Tuning a nanobody against Sm D2

A valine near the end of the last strand of small nuclear ribonucleoprotein Sm D2 offers a hydrophobic knob to the nanobody studied here. Sm D2, the target, is a core protein of the spliceosome.

Target sequence: MDNPAELLNKDKSTLTDVELQKLEEYEFSHGPLSLLQRAVQNHTQVLISCRNNKKLLARVKAFDRHSNMVLENVKEMWTEKTKTASGKPGKTVTKDRFISKMFLRGDTVILVVSA

Starting nanobody: QVQLVESGGGLVQAGGSLRLSCAASGRISSNYVLGWYRQAPGKQRELVAAIISEDDPWYGDFVKGRFTISRGNAKNTVYLQMNSLSVEDTAVYYCAALGAVIIGGRRRTANDKNYWGQGTQVTVSS

This is the structural model for those sequences.
């Protein structure tokens, strides 16, 4: 049987290098990271919500199964609270910056939205 | 299959307000993010606002606090309140159900495509 879905049920330590490659290709095409694979293939942007209160609008150049990513043309956005003269919390403001290329650790990623 | 229908567009004077509505028919699951795009003549379509979660909206930098995205309760409806409009806001506004994947959560979900409405024209006169 050449159905890659059957490889999902096997212990990965028992797979050949060819089977591991086929399993990875299947997981990227049909698994939860297929959104990232399509974004890479189509050169489209994604919106990434991160655990550090930052959102990134960027093109995904590359990614892996752990959601580590190489991003390009990144608009990084976050919010801060201003402080009054007394030190009391003030108004929430939105900040941004541009990053031409960056590496994003997958463990900081909460959500990826196709943009 | 998801269908999206926008309403609320029209002609408004600069400084004015409009409220756009979008009704989603069909099955909307938690793995879609609802949002609004716009496309001005001669420009690429750009993301205006998205509801990442109930309490976590995202806005493009050009919004500058003027727009508010919100979701109706169980009706699969999303709204875009647009205040302090200027002529640069003139565009066709599209409701979208955006594919999303949740990383590191208890469940991972994925969608294979975005869904778009037909668009509603917003025209701001000076």
């Amino acid at each position: 049987m050449d159905n890659p879905a059957e490889l999902l049920n096997k212990d990965k330590s028992t797979l050949t290098d060819v089977e591991l490659q086929k399993l990875e290709e299947y997981e990227f095409s049909h698994g939860p990271l297929s959104l990232l694979q399509r974004a890479v293939q189509n050169h489209t942007q994604v919106l990434i919500s991160c655990r550090n209160n930052k959102k990134l609008l960027a093109r995904v150049k590359a990614f892996d199964r752990h959601s580590n990513m190489v991003l390009e043309n990144v608009k990084e956005m976050w919010t801060e609270k201003t402080k009054t003269a007394s030190g009391k919390p003030g108004k929430t403001v939105t900040k941004d910056r541009f990053i031409s290329k960056m590496f994003l650790r997958g463990d900081t990623v909460i959500l990826v939205v196709s943009a | 299959q998801v269908q999206l229908v926008e309403s609320g567009g029209g002609l408004v004077q600069a400084g004015g307000s409009l409220r756009l509505s979008c009704a989603a028919s069909g099955r909307i699951s938690s793995n879609y993010v609802l949002g609004w795009y716009r496309q001005a003549p001669g420009k690429q379509r750009e993301l205006v606002a998205a509801i990442i979660s109930e309490d976590d909206p995202w806005y493009g930098d050009f919004v500058k606090g003027r727009f508010t995205i919100s979701r109706g309760n169980a009706k699969n409806t999303v709204y875009l309140q647009m205040n302090s409009l200027s002529v640069e806001d003139t565009a066709v506004y599209y409701c979208a159900a955006l594919g999303a994947v949740i990383i590191g959560g208890r469940r991972r979900t994925a969608n294979d495509k975005n869904y778009w409405g037909q668009g509603t024209q917003v025209t701001v006169s000076s």

All structures and binding changes here are computed, not measured. Residues are numbered sequentially along each chain, without an antibody scheme.

At the start, the binder's CDR3 runs beside that last strand, with G99, V101 and I103 making backbone hydrogen bonds to target S114, V112 and I110. Binder V33, L98 and A100 gather around the knob, target V113, while CDR2 covers the neighboring strands. Each design is built on the running best, initially this nanobody, and compared with it.

The first design is G104S/N111V, in CDR3. G104 has no steady target contact, and N111 only grazes target R38. As modeled, the pair appears to leave binding about the same. S104 gains a backbone hydrogen bond with target I110, and V111 finds no lasting partner. Neither substitution is kept.

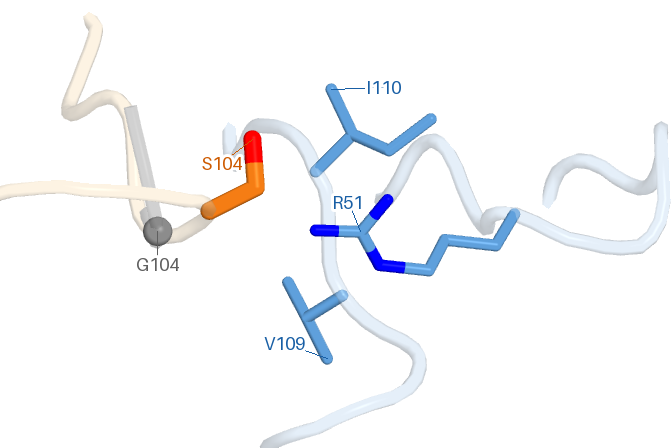
G104S beside target R51, V109 and I110, with the old side chain gray, the new one orange and the target's residues blue. Throughout, dashed lines are the polar contacts of just the one model drawn; only those that persist from model to model count as bonds in the text.

Next is L98Y/R108G, where L98 rests on target V113 and R108 on target P32. The predicted effect on binding is strongly detrimental. No reliable binding arrangement emerges, so there are no new contacts to read. A bulky ring beside the knob, the missing arginine or both could be responsible.

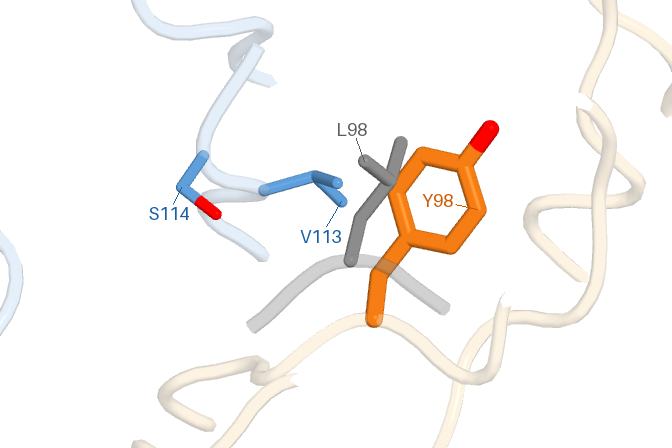
L98Y with target V113 and S114.

G104S alone revisits the glycine that lacks a steady partner. Think of it as a neutral substitution for predicted binding. The backbone bond to target I110 appears again, and binder I52 meets target K55. An extra hydrogen bond need not pay, perhaps because it replaces one with water. The starting nanobody remains the running best.

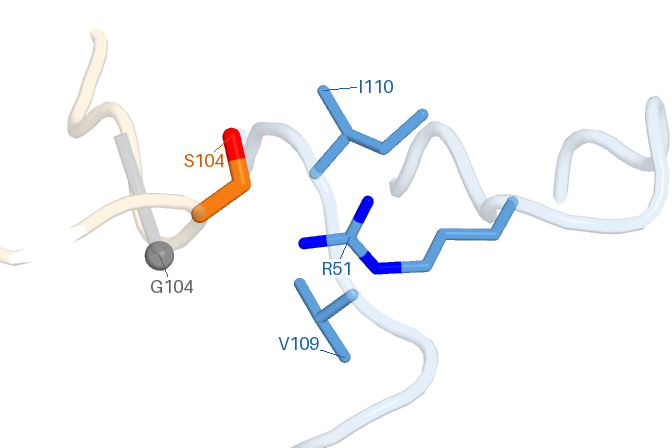
G104S with target R51, V109 and I110.

L98M replaces the branched leucine on target V113 with a longer, unbranched side chain. In the model, it appears to enhance binding greatly. M98 still lies against the knob. Elsewhere, binder I52 gains contact with target L47 and K55, binder N114 bonds to the backbone of target S114, and binder R108 leaves target P32. Flexible methionine may let the surrounding interface settle more comfortably. This design becomes the running best.

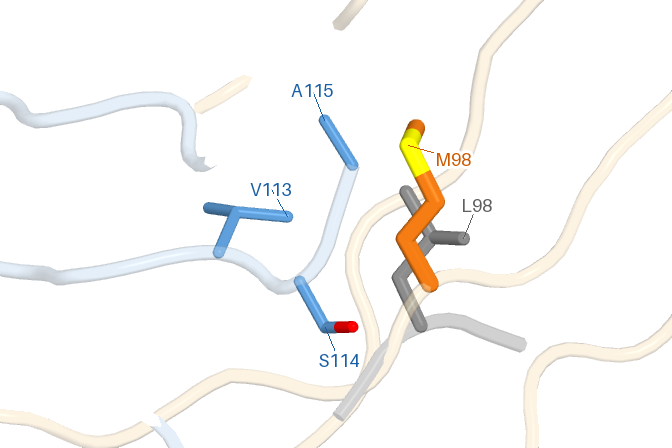
L98M with target V113, S114 and A115.

With M98 carried forward, A50L enlarges a CDR2 alanine that just brushes target L47. The computed effect on binding is detrimental. L50 only skims target L47 and V113. Although contacts form elsewhere, binder G99 and N114 lose their hydrogen bonds to target S114, suggesting that the added bulk shifts CDR3.

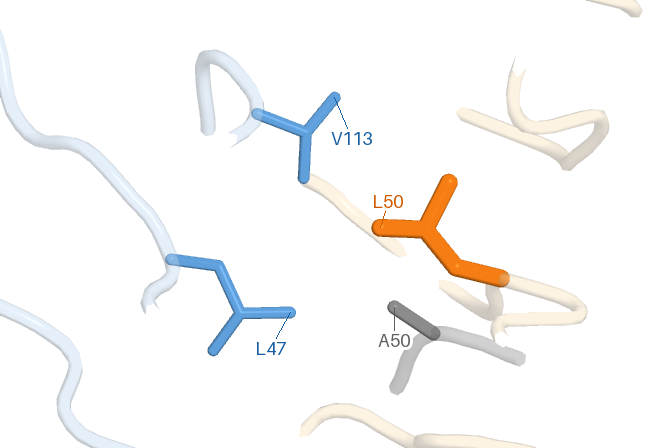
A50L with target L47 and V113.

W58P changes the CDR2 tryptophan that spreads across target L47, K55, L57 and M77. This counts as a downgrade to predicted binding. Of that patch, proline reaches only M77. Losing the broad aromatic face probably uncovers hydrophobic surface, and a new contact between binder D56 and target T79 does not make up for it.

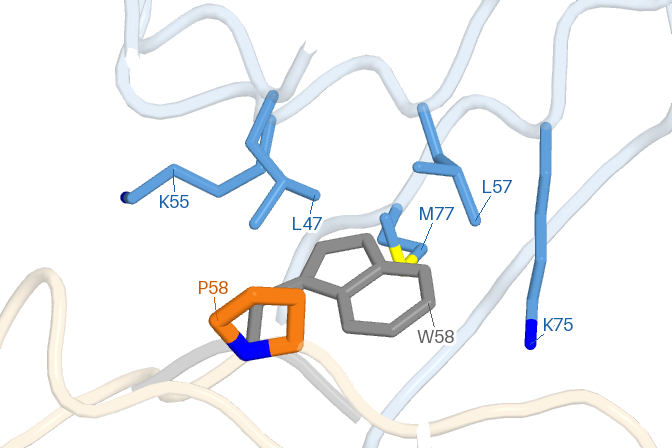
W58P with target L47, K55, L57 and M77.

V101L lengthens the CDR3 valine that touches target P32 and pairs with the backbone of target V112. In the model, it appears to impair binding severely. L101 keeps those interactions and adds packing against target L36 and V112. The contacts alone do not explain the loss, though the space may be too tight for leucine.

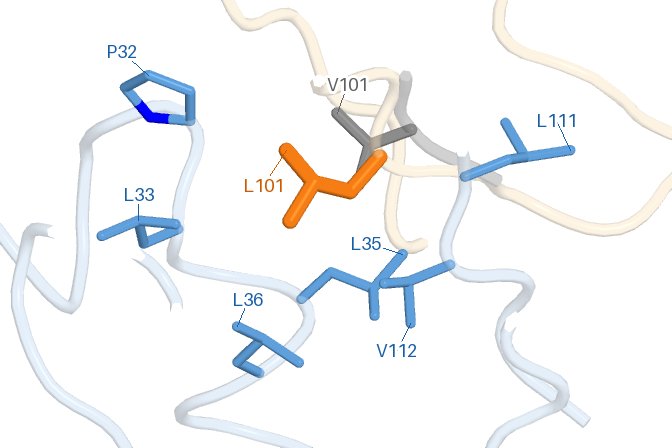
V101L with target P32, L36 and V112.

W58F/V101F puts phenylalanine both on the patch around target M77 and at the valine's place beside target P32. The predicted effect is strongly unfavorable. F58 loses target L57, while F101 keeps its backbone bond and adds packing against target L33, L35, L36 and V112. Crowding at 101 would fit the leucine result, but either substitution could contribute.

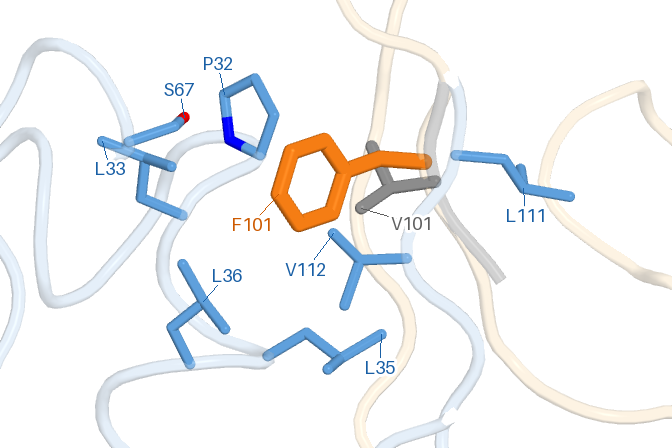
V101F with target P32, L33, L35, L36 and V112.

P57W/V101L again changes the valine beside target P32, along with a CDR2 proline that lightly touches target K55 and M77. Think of the pair as a downgrade to computed binding. W57 reaches target T79 and T94, and L101 again meets target L36. Binder I52 loses target L47 and K55, and binder W58 loses target L57. The drop is milder than with V101L alone, so the tryptophan may offset part of the cost.

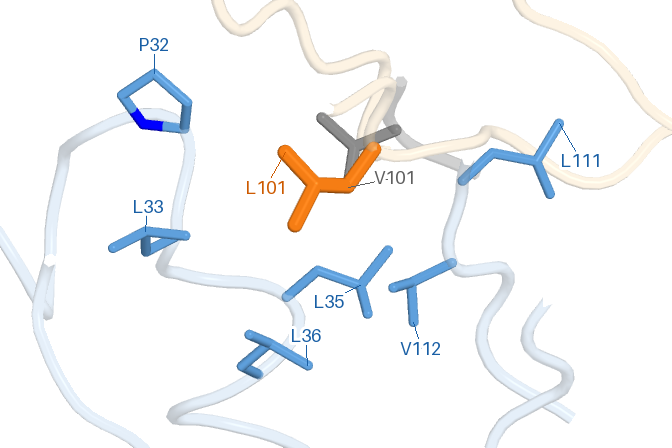
V101L with target P32, L33, L35, L36 and V112.

G99H/N114Q alters CDR3 residues that each hydrogen-bond to the backbone of target S114. As modeled, it appears to weaken binding. H99 retains its bond and leans on target L35 and S114, but Q114 loses its bond. That loss or the bulk added at the glycine may outweigh the new hydrogen bonds from binder G104 and R107.

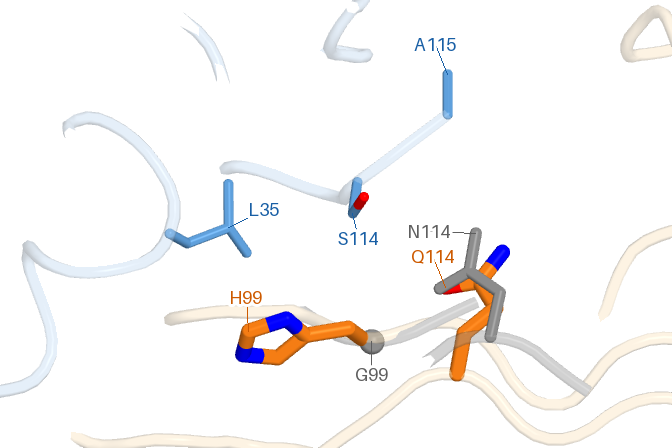
G99H/N114Q with target L35, S114 and A115.

In D56F/I103K, the original aspartate forms a salt bridge with target K55, and the isoleucine sits against target V109 and V112 while pairing with the backbone of I110. The expected effect on binding is detrimental. F56 still contacts target K55, but without the charge pairing. K103 keeps its backbone bond and adds a hydrogen bond to target G106, yet leaves V112. Losing a salt bridge and putting charge in a largely nonpolar spot are both plausible costs.

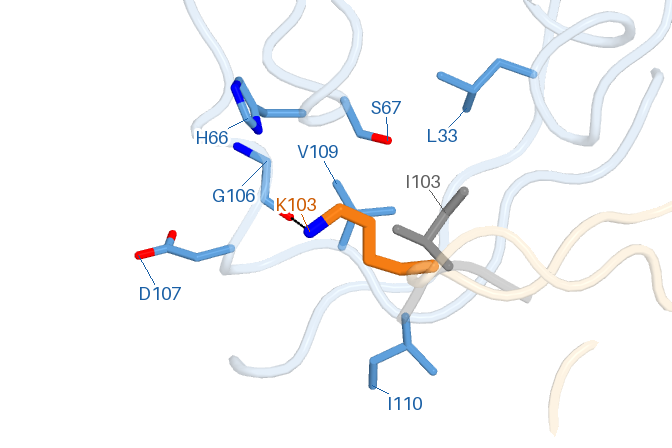
I103K with target S67, G106, V109 and I110.

V101I adds a single carbon to the valine next to target P32. It amounts to a downgrade in predicted binding. I101 holds its backbone bond but trades P32 for packing against target L33, L35 and V112. Together with V101L, this suggests a space sized for valine.

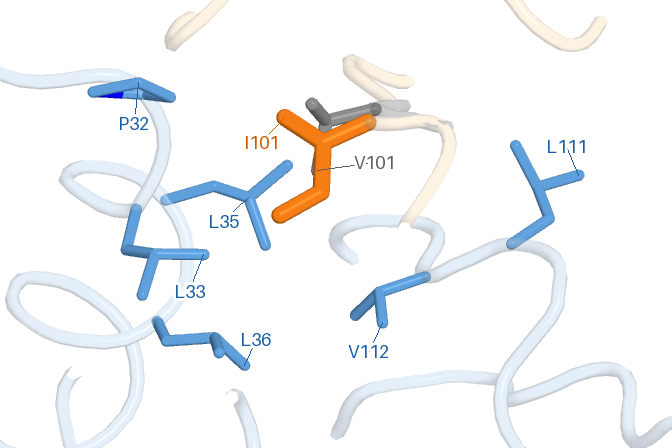
V101I with target P32, L33, L35 and V112.

M98Y places an aromatic ring where methionine lies on target V113. In the model, it appears to impair binding severely, and the complex has no dependable arrangement. Tyrosine is the only change this time, which supports the idea that a large, rigid ring fits poorly beside the knob. The L98M design is still the running best.

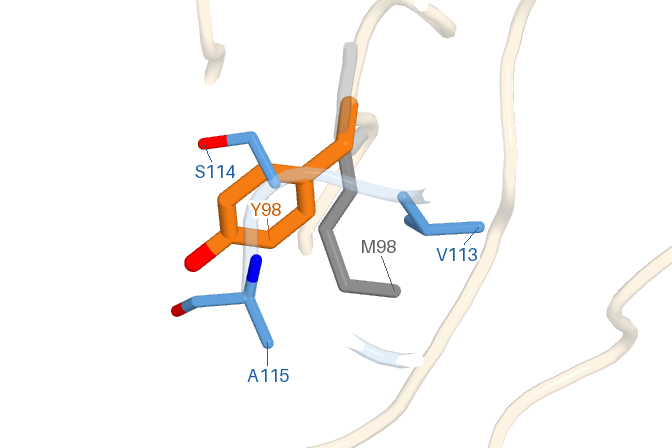
M98Y laid onto the earlier design's pose, with target V113, S114 and A115.

W58Y/I102R changes the tryptophan on target L47, K55, L57 and M77, and a CDR3 isoleucine that only grazes target I110 and L111. The predicted effect on binding is favorable. Y58 covers the same patch except for K55, and R102 lies against target L111. Binder D56 adds a backbone hydrogen bond to target K55, while binder I52 and V101 gain packing on target V113 and V112, respectively. Tyrosine may preserve aromatic cover while arginine's long stem supplies packing, but neither can be credited alone. Both enter the running best.

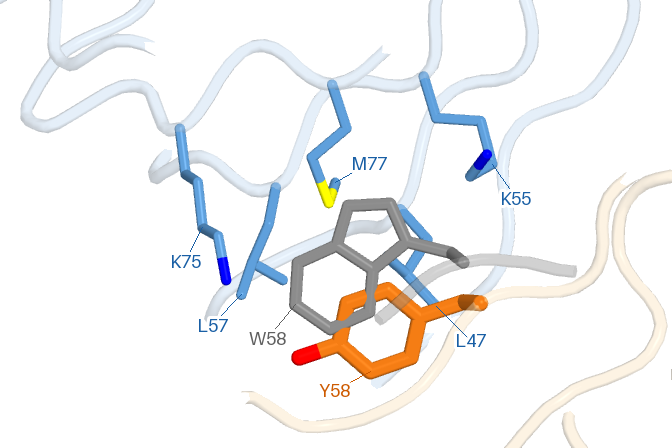
W58Y with target L47, K55, L57 and M77.

I52E/V101K introduces charges where I52 touches target L47, K55 and V113, and V101 touches target P32 and V112. Think of it as a large downgrade to predicted binding. No trustworthy complex emerges. Burying charges on mostly hydrophobic surface is a likely cause, though the share of each substitution is unknown.

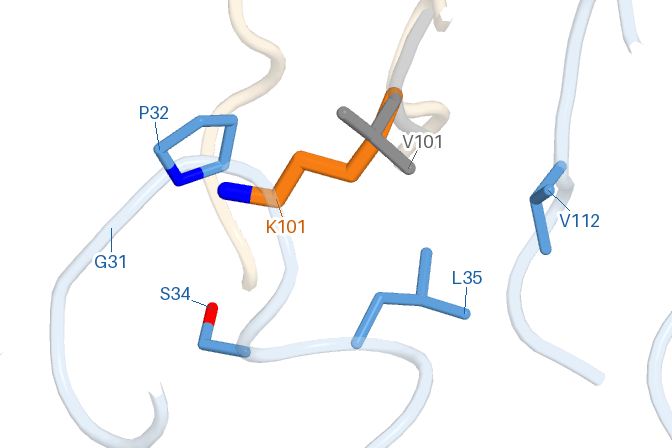
V101K with target P32, S34, L35 and V112.

The overall best is L98M/W58Y/I102R. It is predicted to bind far better than the starting nanobody, with moderate confidence in the modeled interface.

Final nanobody: QVQLVESGGGLVQAGGSLRLSCAASGRISSNYVLGWYRQAPGKQRELVAAIISEDDPYYGDFVKGRFTISRGNAKNTVYLQMNSLSVEDTAVYYCAAMGAVRIGGRRRTANDKNYWGQGTQVTVSS

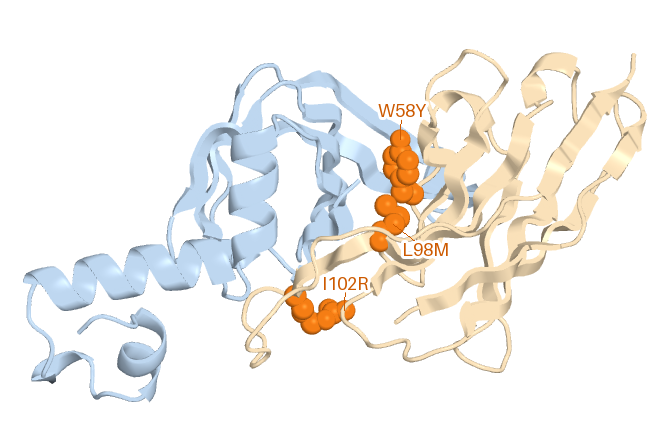
The final complex, with the target pale blue, the binder pale orange and the side chains of L98M/W58Y/I102R as orange spheres.

For this target, the predictions favor a CDR3 that pairs with the last strand through the backbones of binder positions 99, 101 and 103. They prefer flexible, hydrophobic methionine at 98 against target V113, and compact valine at 101 beside target P32. In CDR2, they favor an aromatic face at 58 over target L47, L57 and M77, with tyrosine doing best in company with arginine at 102. On the weaker evidence of paired substitutions, they also support keeping binder I52 and I103 hydrophobic, D56 acidic for target K55, and G99 and N114 in place by target S114. They disfavor tyrosine at 98, larger side chains at 101, leucine at 50 and proline at 58, even where such changes create new contacts.